Questions and Answers on a Nanobody Against a RelE/ParE Family Toxin

Target, a type II toxin-antitoxin system RelE/ParE family toxin from the Terrabacteria group: MRYRIRFTAEAQREGNRLPGHVRQRILRLVEGQAADPYPTEAVELRDCPGFHRIRVDRRRLVYFVDEDAGIVWIIRTGLKHGPEFYQDLPSPG

Starting nanobody, the first parent sequence, numbered sequentially like the target: EVQLVESGGGLVQAGESLRLSCAASGSTIMFYDMGWYRQPPGKQREGVAAIDVLSDTEYAESVKGRFAISKANAKNTVYLQMNSLRPEDTAVYYCKVENPARDYWGQGTQVTVSS

The two are predicted to dock like this:
Amino acid sequence: MRYRIRFTAEAQREGNRLPGHVRQRILRLVEGQAADPYPTEAVELRDCPGFHRIRVDRRRLVYFVDEDAGIVWIIRTGLKHGPEFYQDLPSPG
Amino acid sequence: EVQLVESGGGLVQAGESLRLSCAASGSTIMFYDMGWYRQPPGKQREGVAAIDVLSDTEYAESVKGRFAISKANAKNTVYLQMNSLRPEDTAVYYCKVENPARDYWGQGTQVTVSS
Repeated sequence: MRYRIRFTAEAQREGNRLPGHVRQRILRLVEGQAADPYPTEAVELRDCPGFHRIRVDRRRLVYFVDEDAGIVWIIRTGLKHGPEFYQDLPSPG
Repeated sequence: EVQLVESGGGLVQAGESLRLSCAASGSTIMFYDMGWYRQPPGKQREGVAAIDVLSDTEYAESVKGRFAISKANAKNTVYLQMNSLRPEDTAVYYCKVENPARDYWGQGTQVTVSS
């Protein structure tokens, strides 16, 4: 089963500002999510049900899986400065 | 901000091929979805081809099998290979970043296909 991957506008901007080697690591992670959106390193966010994150150094790949549509929404790809990074996460779609 | 510059347009005979390029600057386009659009004379701009972050593609029905979009992240460039051109493909072709928050369009390149 293959999921479609979509990036929010914010995730695109954040991601495209990352160093090249970090961008490559994120791309590889996202490619794997098309087959399995729940790798063992993913953690569901306590205060945002349905949202998950994967650590990439000091950055966070935050995503939401719409199982009905078969879409993995990449919400954030940015540097985490503090807990406010997860606040006001947009609902996909 | 990203700037897009299209090139490769021109005048060709029906049945010939052209390759359009869209060079991006100001930002990498690795995590952007990208598209090609065209505006035929006297008509509204219409979608032609799109490519997502994972290089999955979509095409307008009128160009399937003849056109191929690609994205070269290392060159920060999107391409449109146009084969078996027809007079109805005559249009100004535009490259676009598919970003719902803000439109990033190129200036366009003219493609004219004579019979």

Every structure and every effect on binding described here is computed, not measured.

1. What is the impact of Phe31Asn + Tyr32Ser on the binding strength of this binder? Both residues sit in the first binding loop, CDR1. Phe31 packs against the target's Phe7, Gly15, Asn16, Arg23, Ile26 and Leu27, and its backbone hydrogen-bonds to Asn16. Tyr32 packs against the target's Gln12.
Prediction: Binding strength decreases, by a large margin, and the parent sequence stays as it is. The model finds no reliable placement for the variant, so no new contacts can be read. A likely reason is that two small polar side chains cannot replace the packing of two aromatic rings.

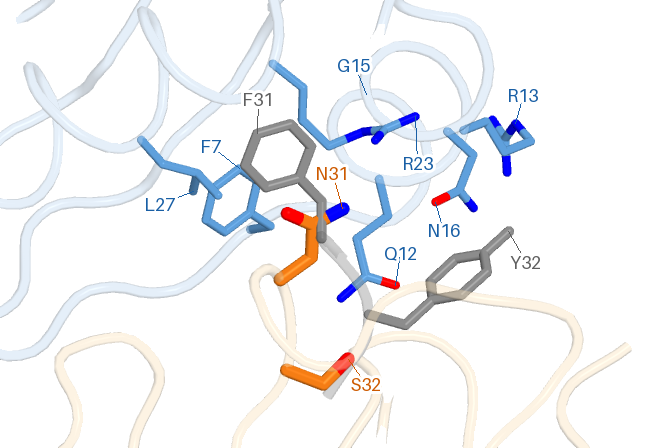
Phe31Asn + Tyr32Ser, with the old side chains in gray, the new ones in orange and target residues including Phe7, Gln12, Asn16 and Arg23 in blue. In every panel, a dashed line is a polar contact in that particular model; the text counts only contacts that most of the models share.

2. Would Phe31Leu + Tyr32Ala + Val53Leu tighten or loosen the grip on the target? Phe31 and Tyr32 have the contacts given in step 1. Val53, in the second loop, CDR2, packs against the target's Phe7.
Prediction: Loosen it, plainly; the parent sequence is kept. The new side chains have no dependable modelled position. The variant gives up two aromatic rings, which may cost packing, but the share of each change cannot be told.

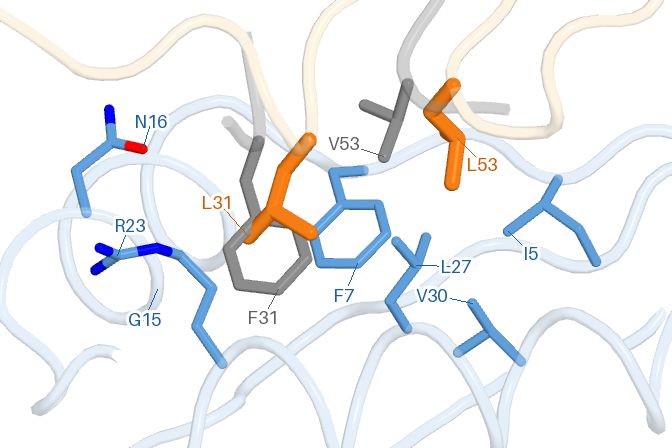
Phe31Leu and Val53Leu beside target residues including Ile5, Phe7, Asn16 and Arg23.

3. Does the Phe31Ser variant bind the target less or more avidly than the parent sequence? Here Phe31, with its broad packing and its backbone hydrogen bond to the target's Asn16, is the only residue to change.
Prediction: Far less avidly, so Phe31 remains. The pose is again too uncertain to show what Ser31 touches. Because this change stands alone, the loss belongs to position 31; serine is probably too small and too polar to fill in for the ring.

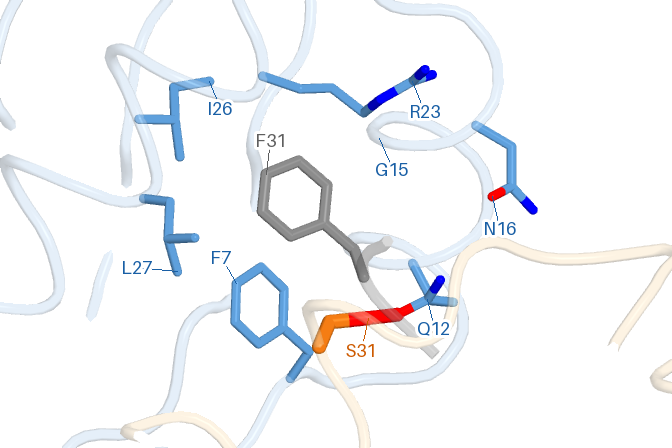
Phe31Ser beside target residues including Phe7, Gly15, Asn16, Arg23 and Leu27.

4. Does Met30Ala + Met34Val reduce binding to the target? Met30, in CDR1, packs against the target's Arg23. Met34 makes no steady contact with the target.
Prediction: Yes, it reduces it, and neither change is carried forward. Ala30 only grazes the target's Arg23 and Leu27, the binder's Phe31 no longer packs against Asn16, and Val34 is as remote from the target as Met34 was. The shorter side chain at 30 probably covers less of the surface, though the two changes are not tested apart.

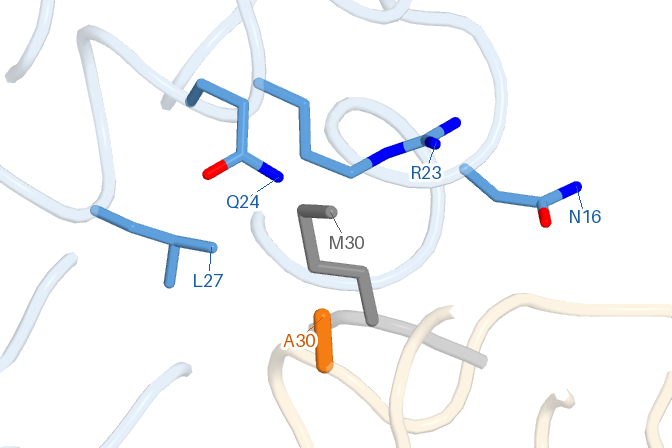
Met30Ala beside the target's Asn16, Arg23, Gln24 and Leu27.

5. Does the Ile29Phe + Asp56Glu variant bind the target less well than the parent sequence? Ile29, in CDR1, makes only slight contact with the target's Asn16. Asp56, in CDR2, forms a salt bridge with the target's Arg2.
Prediction: No, about as well; with no gain, the parent sequence stands. Phe29 still makes only slight contact with Asn16, and Glu56 has no steady contact at all. Meanwhile the side chain of the binder's Thr28 gives up its packing on Asn16 but gains hydrogen bonds to that residue's side chain and backbone, and Met30 gains a backbone hydrogen bond to it. These new bonds may offset the lost salt bridge.

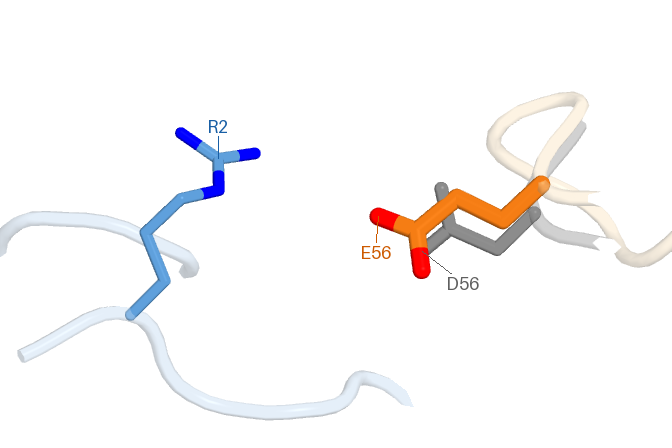
Asp56Glu beside the target's Arg2.

6. Does binding survive Met30Ala + Phe31Leu + Asn99Thr intact? Met30 packs against the target's Arg23, and Phe31 makes the broad contacts already described. Asn99, in the third loop, CDR3, makes light contact with the target's Ala9 and Gln12.
Prediction: No, it weakens greatly, and all three changes are dropped. No new contacts can be trusted in this model. Ala30 again offers less packing surface, which may contribute, but the three effects cannot be separated.

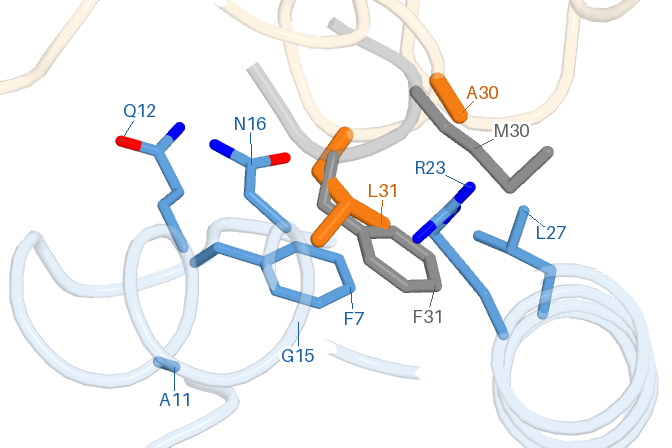
Met30Ala and Phe31Leu beside target residues including Phe7, Gln12, Asn16, Arg23 and Leu27.

7. What does Met30His + Ala101Met do to the binding strength of this binder? Met30 packs against the target's Arg23. Ala101, in CDR3, comes only lightly against the target's Ala9.
Prediction: Binding strength decreases, by a large margin, and the parent sequence is unchanged. The variant's pose is not dependable, so the contacts leave the result unexplained. Histidine is more polar than methionine and may pack less well, but the bulkier Met101 could equally be at fault.

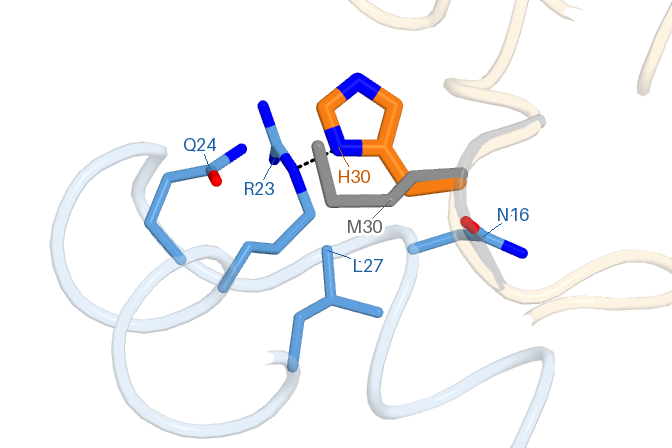
Met30His beside the target's Asn16, Arg23, Gln24 and Leu27.

8. Would Phe31Arg tighten or loosen the grip on the target? This is another single change at the residue that packs against the target's Phe7, Gly15, Asn16, Arg23, Ile26 and Leu27.
Prediction: Loosen it, severely, so Phe31 stays. The model gives no firm position for Arg31. A positive charge is probably a poor substitute for a nonpolar ring here, all the more so near the target's own Arg23.

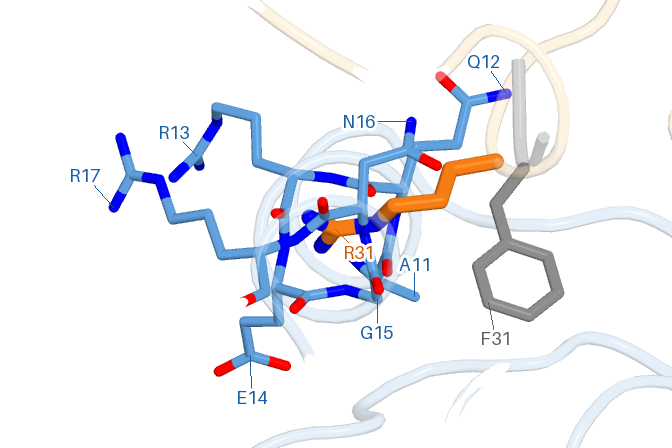
Phe31Arg, with the variant laid onto the earlier design's pose, beside target residues including Gln12, Arg13, Asn16 and Arg17.

9. Does the Thr28Val variant bind the target less or more avidly than the parent sequence? Thr28, in CDR1, packs against the target's Asn16 and Arg23, and its backbone hydrogen-bonds to Asn16.
Prediction: More avidly, and Val28 enters the parent sequence. Val28 keeps the backbone hydrogen bond and the packing on Arg23 but loses the packing on Asn16, as does the binder's Phe31. In return, Met30 now packs against the target's Leu27, and this added nonpolar contact may account for the gain.

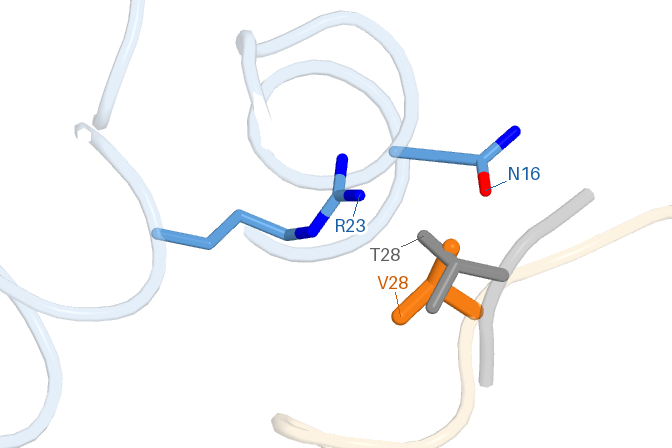
Thr28Val beside the target's Asn16 and Arg23.

10. Does Val28Gln + Asp52Gln reduce binding to the target? Val28 hydrogen-bonds through its backbone to the target's Asn16 and packs against Arg23. Asp52, in CDR2, makes only light contact with the target's Arg4.
Prediction: No, it increases it, and both changes join the parent sequence. Gln28 keeps the contacts of Val28, while Gln52 now packs against Arg4. The binder's Ser27 and Tyr32 each gain a hydrogen bond to Asn16, and Phe31 packs on Asn16 again but leaves Ile26. The longer side chain at 52 may help by reaching Arg4, though the two changes are not separated.

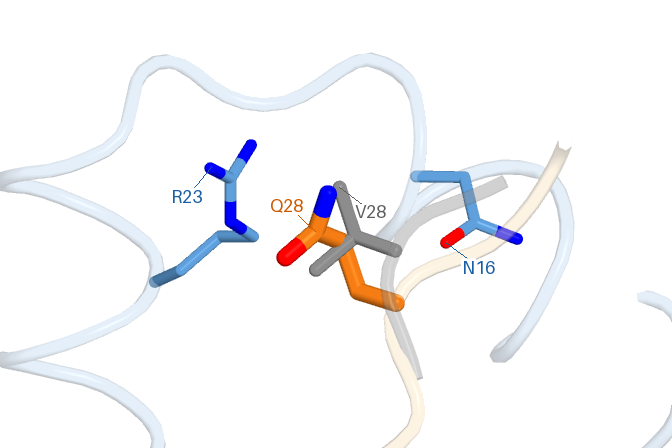
Val28Gln beside the target's Asn16 and Arg23.

11. Does the Phe31Leu + Asn99Ser + Ala101Pro variant bind the target less well than the parent sequence? In this parent, Phe31 packs against the target's Phe7, Gly15, Asn16 and Arg23, and its backbone hydrogen-bonds to Gln12. Asn99 also hydrogen-bonds to Gln12, and Ala101 has no steady contact.
Prediction: No, it binds better, and all three changes are carried forward. Leu31 packs against Phe7, Gln12, Gly15 and Asn16 and keeps the backbone bond; Ser99 keeps its hydrogen bond; Pro101 touches nothing steadily. Ser27 loses its bond to Asn16. These contacts do not clearly explain the gain, though leucine does keep position 31 nonpolar.

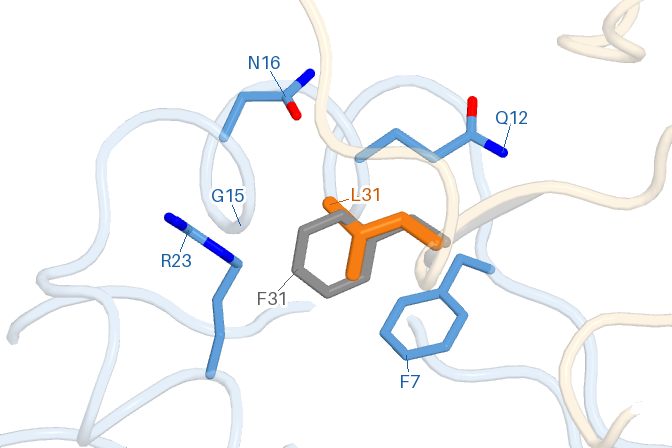
Phe31Leu beside the target's Phe7, Gln12, Gly15, Asn16 and Arg23.

12. Does binding survive Gln28Phe + Tyr32Arg + Asp33Ile intact? Gln28 bonds through its backbone to the target's Asn16 and packs on Arg23. Tyr32 packs against Gln12 and hydrogen-bonds to Asn16. Asp33, also in CDR1, forms salt bridges with the target's Arg4 and Arg6.
Prediction: No, it weakens greatly, and the parent sequence is retained. The new contacts cannot be read with confidence. Removing a negative charge that faces two arginines, while adding a positive one next door, is a likely cause, but the changes are not tested singly.

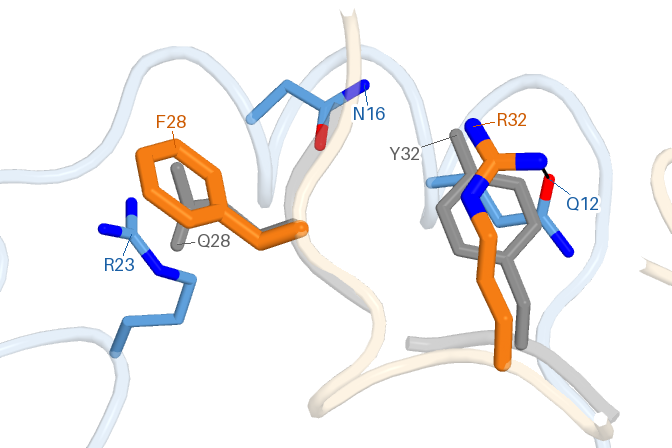
Gln28Phe and Tyr32Arg beside the target's Gln12, Asn16 and Arg23.

13. How do Leu31Trp + Tyr32Phe + Leu54Gly affect the binding strength of this binder? Leu31 and Tyr32 have the contacts given in steps 11 and 12. Leu54, in CDR2, packs against the target's Ile5, Val30 and Glu31.
Prediction: Binding strength decreases, by a large margin, and none of the three is kept. Trp31 still packs on Phe7, Gln12 and Gly15, adds Arg23 and hydrogen-bonds to Asn16, but the backbone bond to Gln12 is gone. Phe32 keeps its packing and loses its hydrogen bond. Gly54 only skims Arg2 and Glu31. Elsewhere, Ser27 regains its bond to Asn16, Val53 trades Phe7 for Ile5, and Ser99 loses its bond to Gln12. Glycine's lack of a side chain probably costs packing at 54, but the blame may be shared.

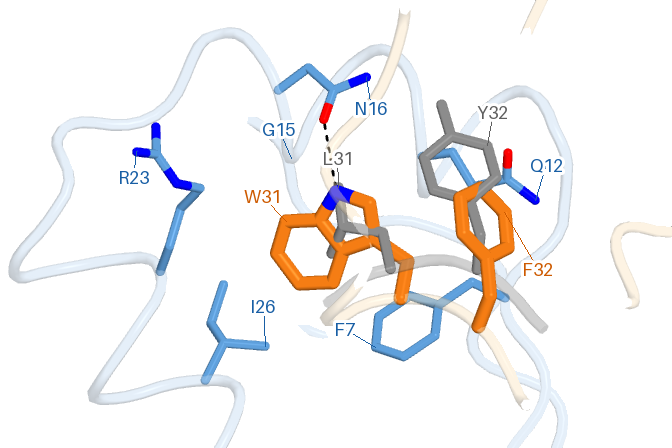
Leu31Trp and Tyr32Phe beside target residues including Phe7, Gln12, Asn16 and Arg23.

14. Would Leu54Asn + Glu98Ser tighten or loosen the grip on the target? Leu54 packs against the target's Ile5, Val30 and Glu31. Glu98, in CDR3, forms a salt bridge with the target's Arg6.
Prediction: Loosen it, severely; the parent sequence keeps both residues. Asn54 packs against Ile5 and Ala34 but no longer against Val30 or Glu31, and Ser98 makes only faint contact with Gln12. Uncharged serine cannot form the salt bridge with Arg6, which probably matters, though the polar residue at 54 may also hurt.

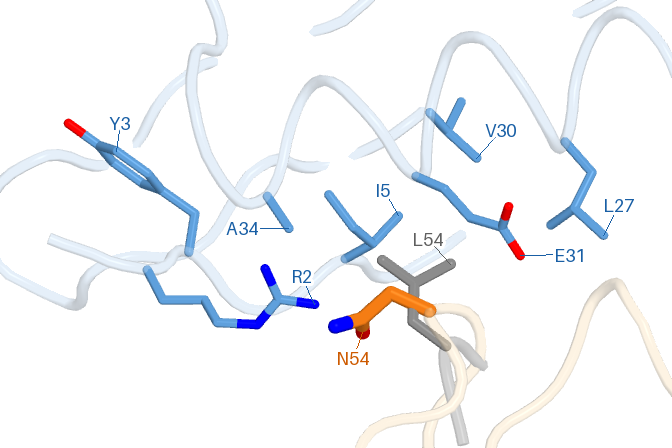
Leu54Asn beside target residues including Ile5, Val30, Glu31 and Ala34.

15. Does the Met30Asn + Leu31Asn + Ser99Arg variant bind the target less or more avidly than the parent sequence? Met30 packs against the target's Arg23 and Leu27. Leu31 packs against Phe7, Gln12, Gly15 and Asn16, with its backbone bonded to Gln12, and Ser99 hydrogen-bonds to Gln12 as well.
Prediction: Far less avidly, and the parent sequence is untouched. The modelled pose is too doubtful to list new contacts. Two neighboring nonpolar side chains become polar, which probably weakens the packing, though Arg99 may add to the harm.

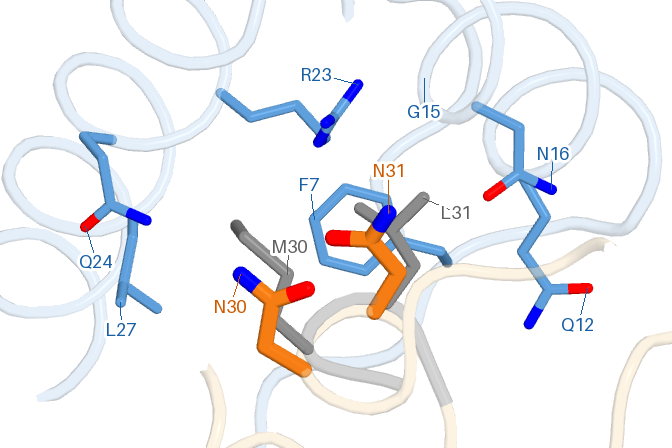
Met30Asn and Leu31Asn, with the variant laid onto the earlier design's pose, beside target residues including Phe7, Gln12, Asn16, Arg23 and Leu27.

16. Does Leu31Phe + Asp33Ser reduce binding to the target? Leu31 has the contacts listed in step 15, and Asp33 forms salt bridges with the target's Arg4 and Arg6.
Prediction: Yes, it reduces it, by a large margin, and neither change is adopted. Phe31 packs against Phe7, Gly15, Arg23 and Ile26 and keeps the backbone bond to Gln12. Ser33 has no steady contact, and Gln52 loses its packing on Arg4. The binder's Glu58 gains a salt bridge with Arg4, but nothing new pairs with Arg6. The lost charge at 33 is the likelier cause, although the changes are not separated.

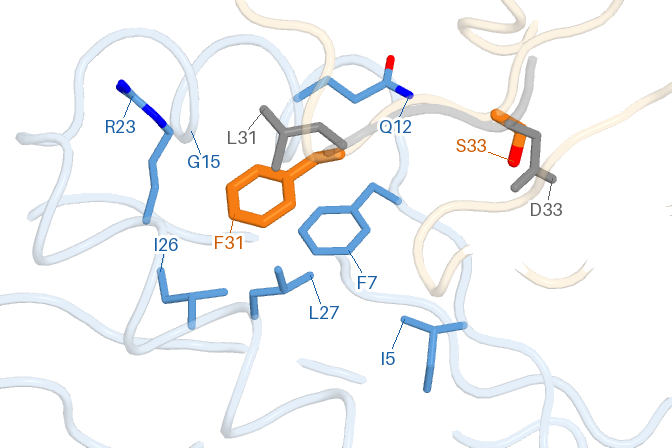
Leu31Phe and Asp33Ser beside target residues including Ile5, Phe7, Gln12, Arg23 and Ile26.

The best design is therefore the parent sequence reached at step 11. It differs from the start by Thr28Gln + Phe31Leu + Asp52Gln + Asn99Ser + Ala101Pro, and it is predicted to bind far better than the starting nanobody, with a confidently modelled interface.

Best design: EVQLVESGGGLVQAGESLRLSCAASGSQIMLYDMGWYRQPPGKQREGVAAIQVLSDTEYAESVKGRFAISKANAKNTVYLQMNSLRPEDTAVYYCKVESPPRDYWGQGTQVTVSS

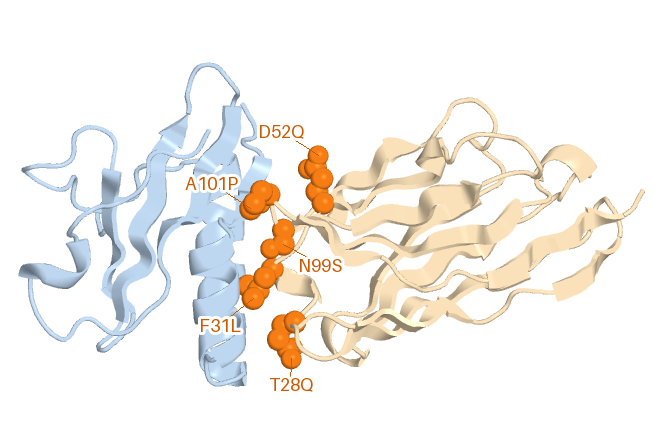
The whole final complex, with the target in pale blue, the binder in pale orange and the side chains that differ from the start shown as orange spheres.

What does this target want from a binder? The predictions favor a nonpolar side chain at position 31, set against the target's Phe7 and Gly15. Serine and arginine each fail there alone, and asparagine fails in company. Leucine and phenylalanine both appear in good designs, but their ranking is unsettled because they were never exchanged alone.

Nonpolar residues also look best at 30, near the target's Arg23 and Leu27, and at 54, near Ile5 and Val30. Methionine and leucine serve there, and every smaller or more polar replacement tried comes with a loss, always alongside other changes. Tyr32 is likewise worth keeping, with the same doubt.

The target's Arg4 and Arg6 call for negative charge, which Asp33 and Glu98 supply; both combinations that remove Asp33, and the one that removes Glu98, are predicted to be much weaker. Asp56 seems less critical, since its salt bridge with Arg2 disappears in step 5 with little predicted effect.

Position 28 is more adaptable: valine helps alone, and glutamine does well together with Gln52, which packs on Arg4. At 99, a small polar residue can hydrogen-bond to Gln12. The main things to avoid are polar or charged side chains at 31, lost bulk at 30 and 54, and lost acids opposite Arg4 and Arg6.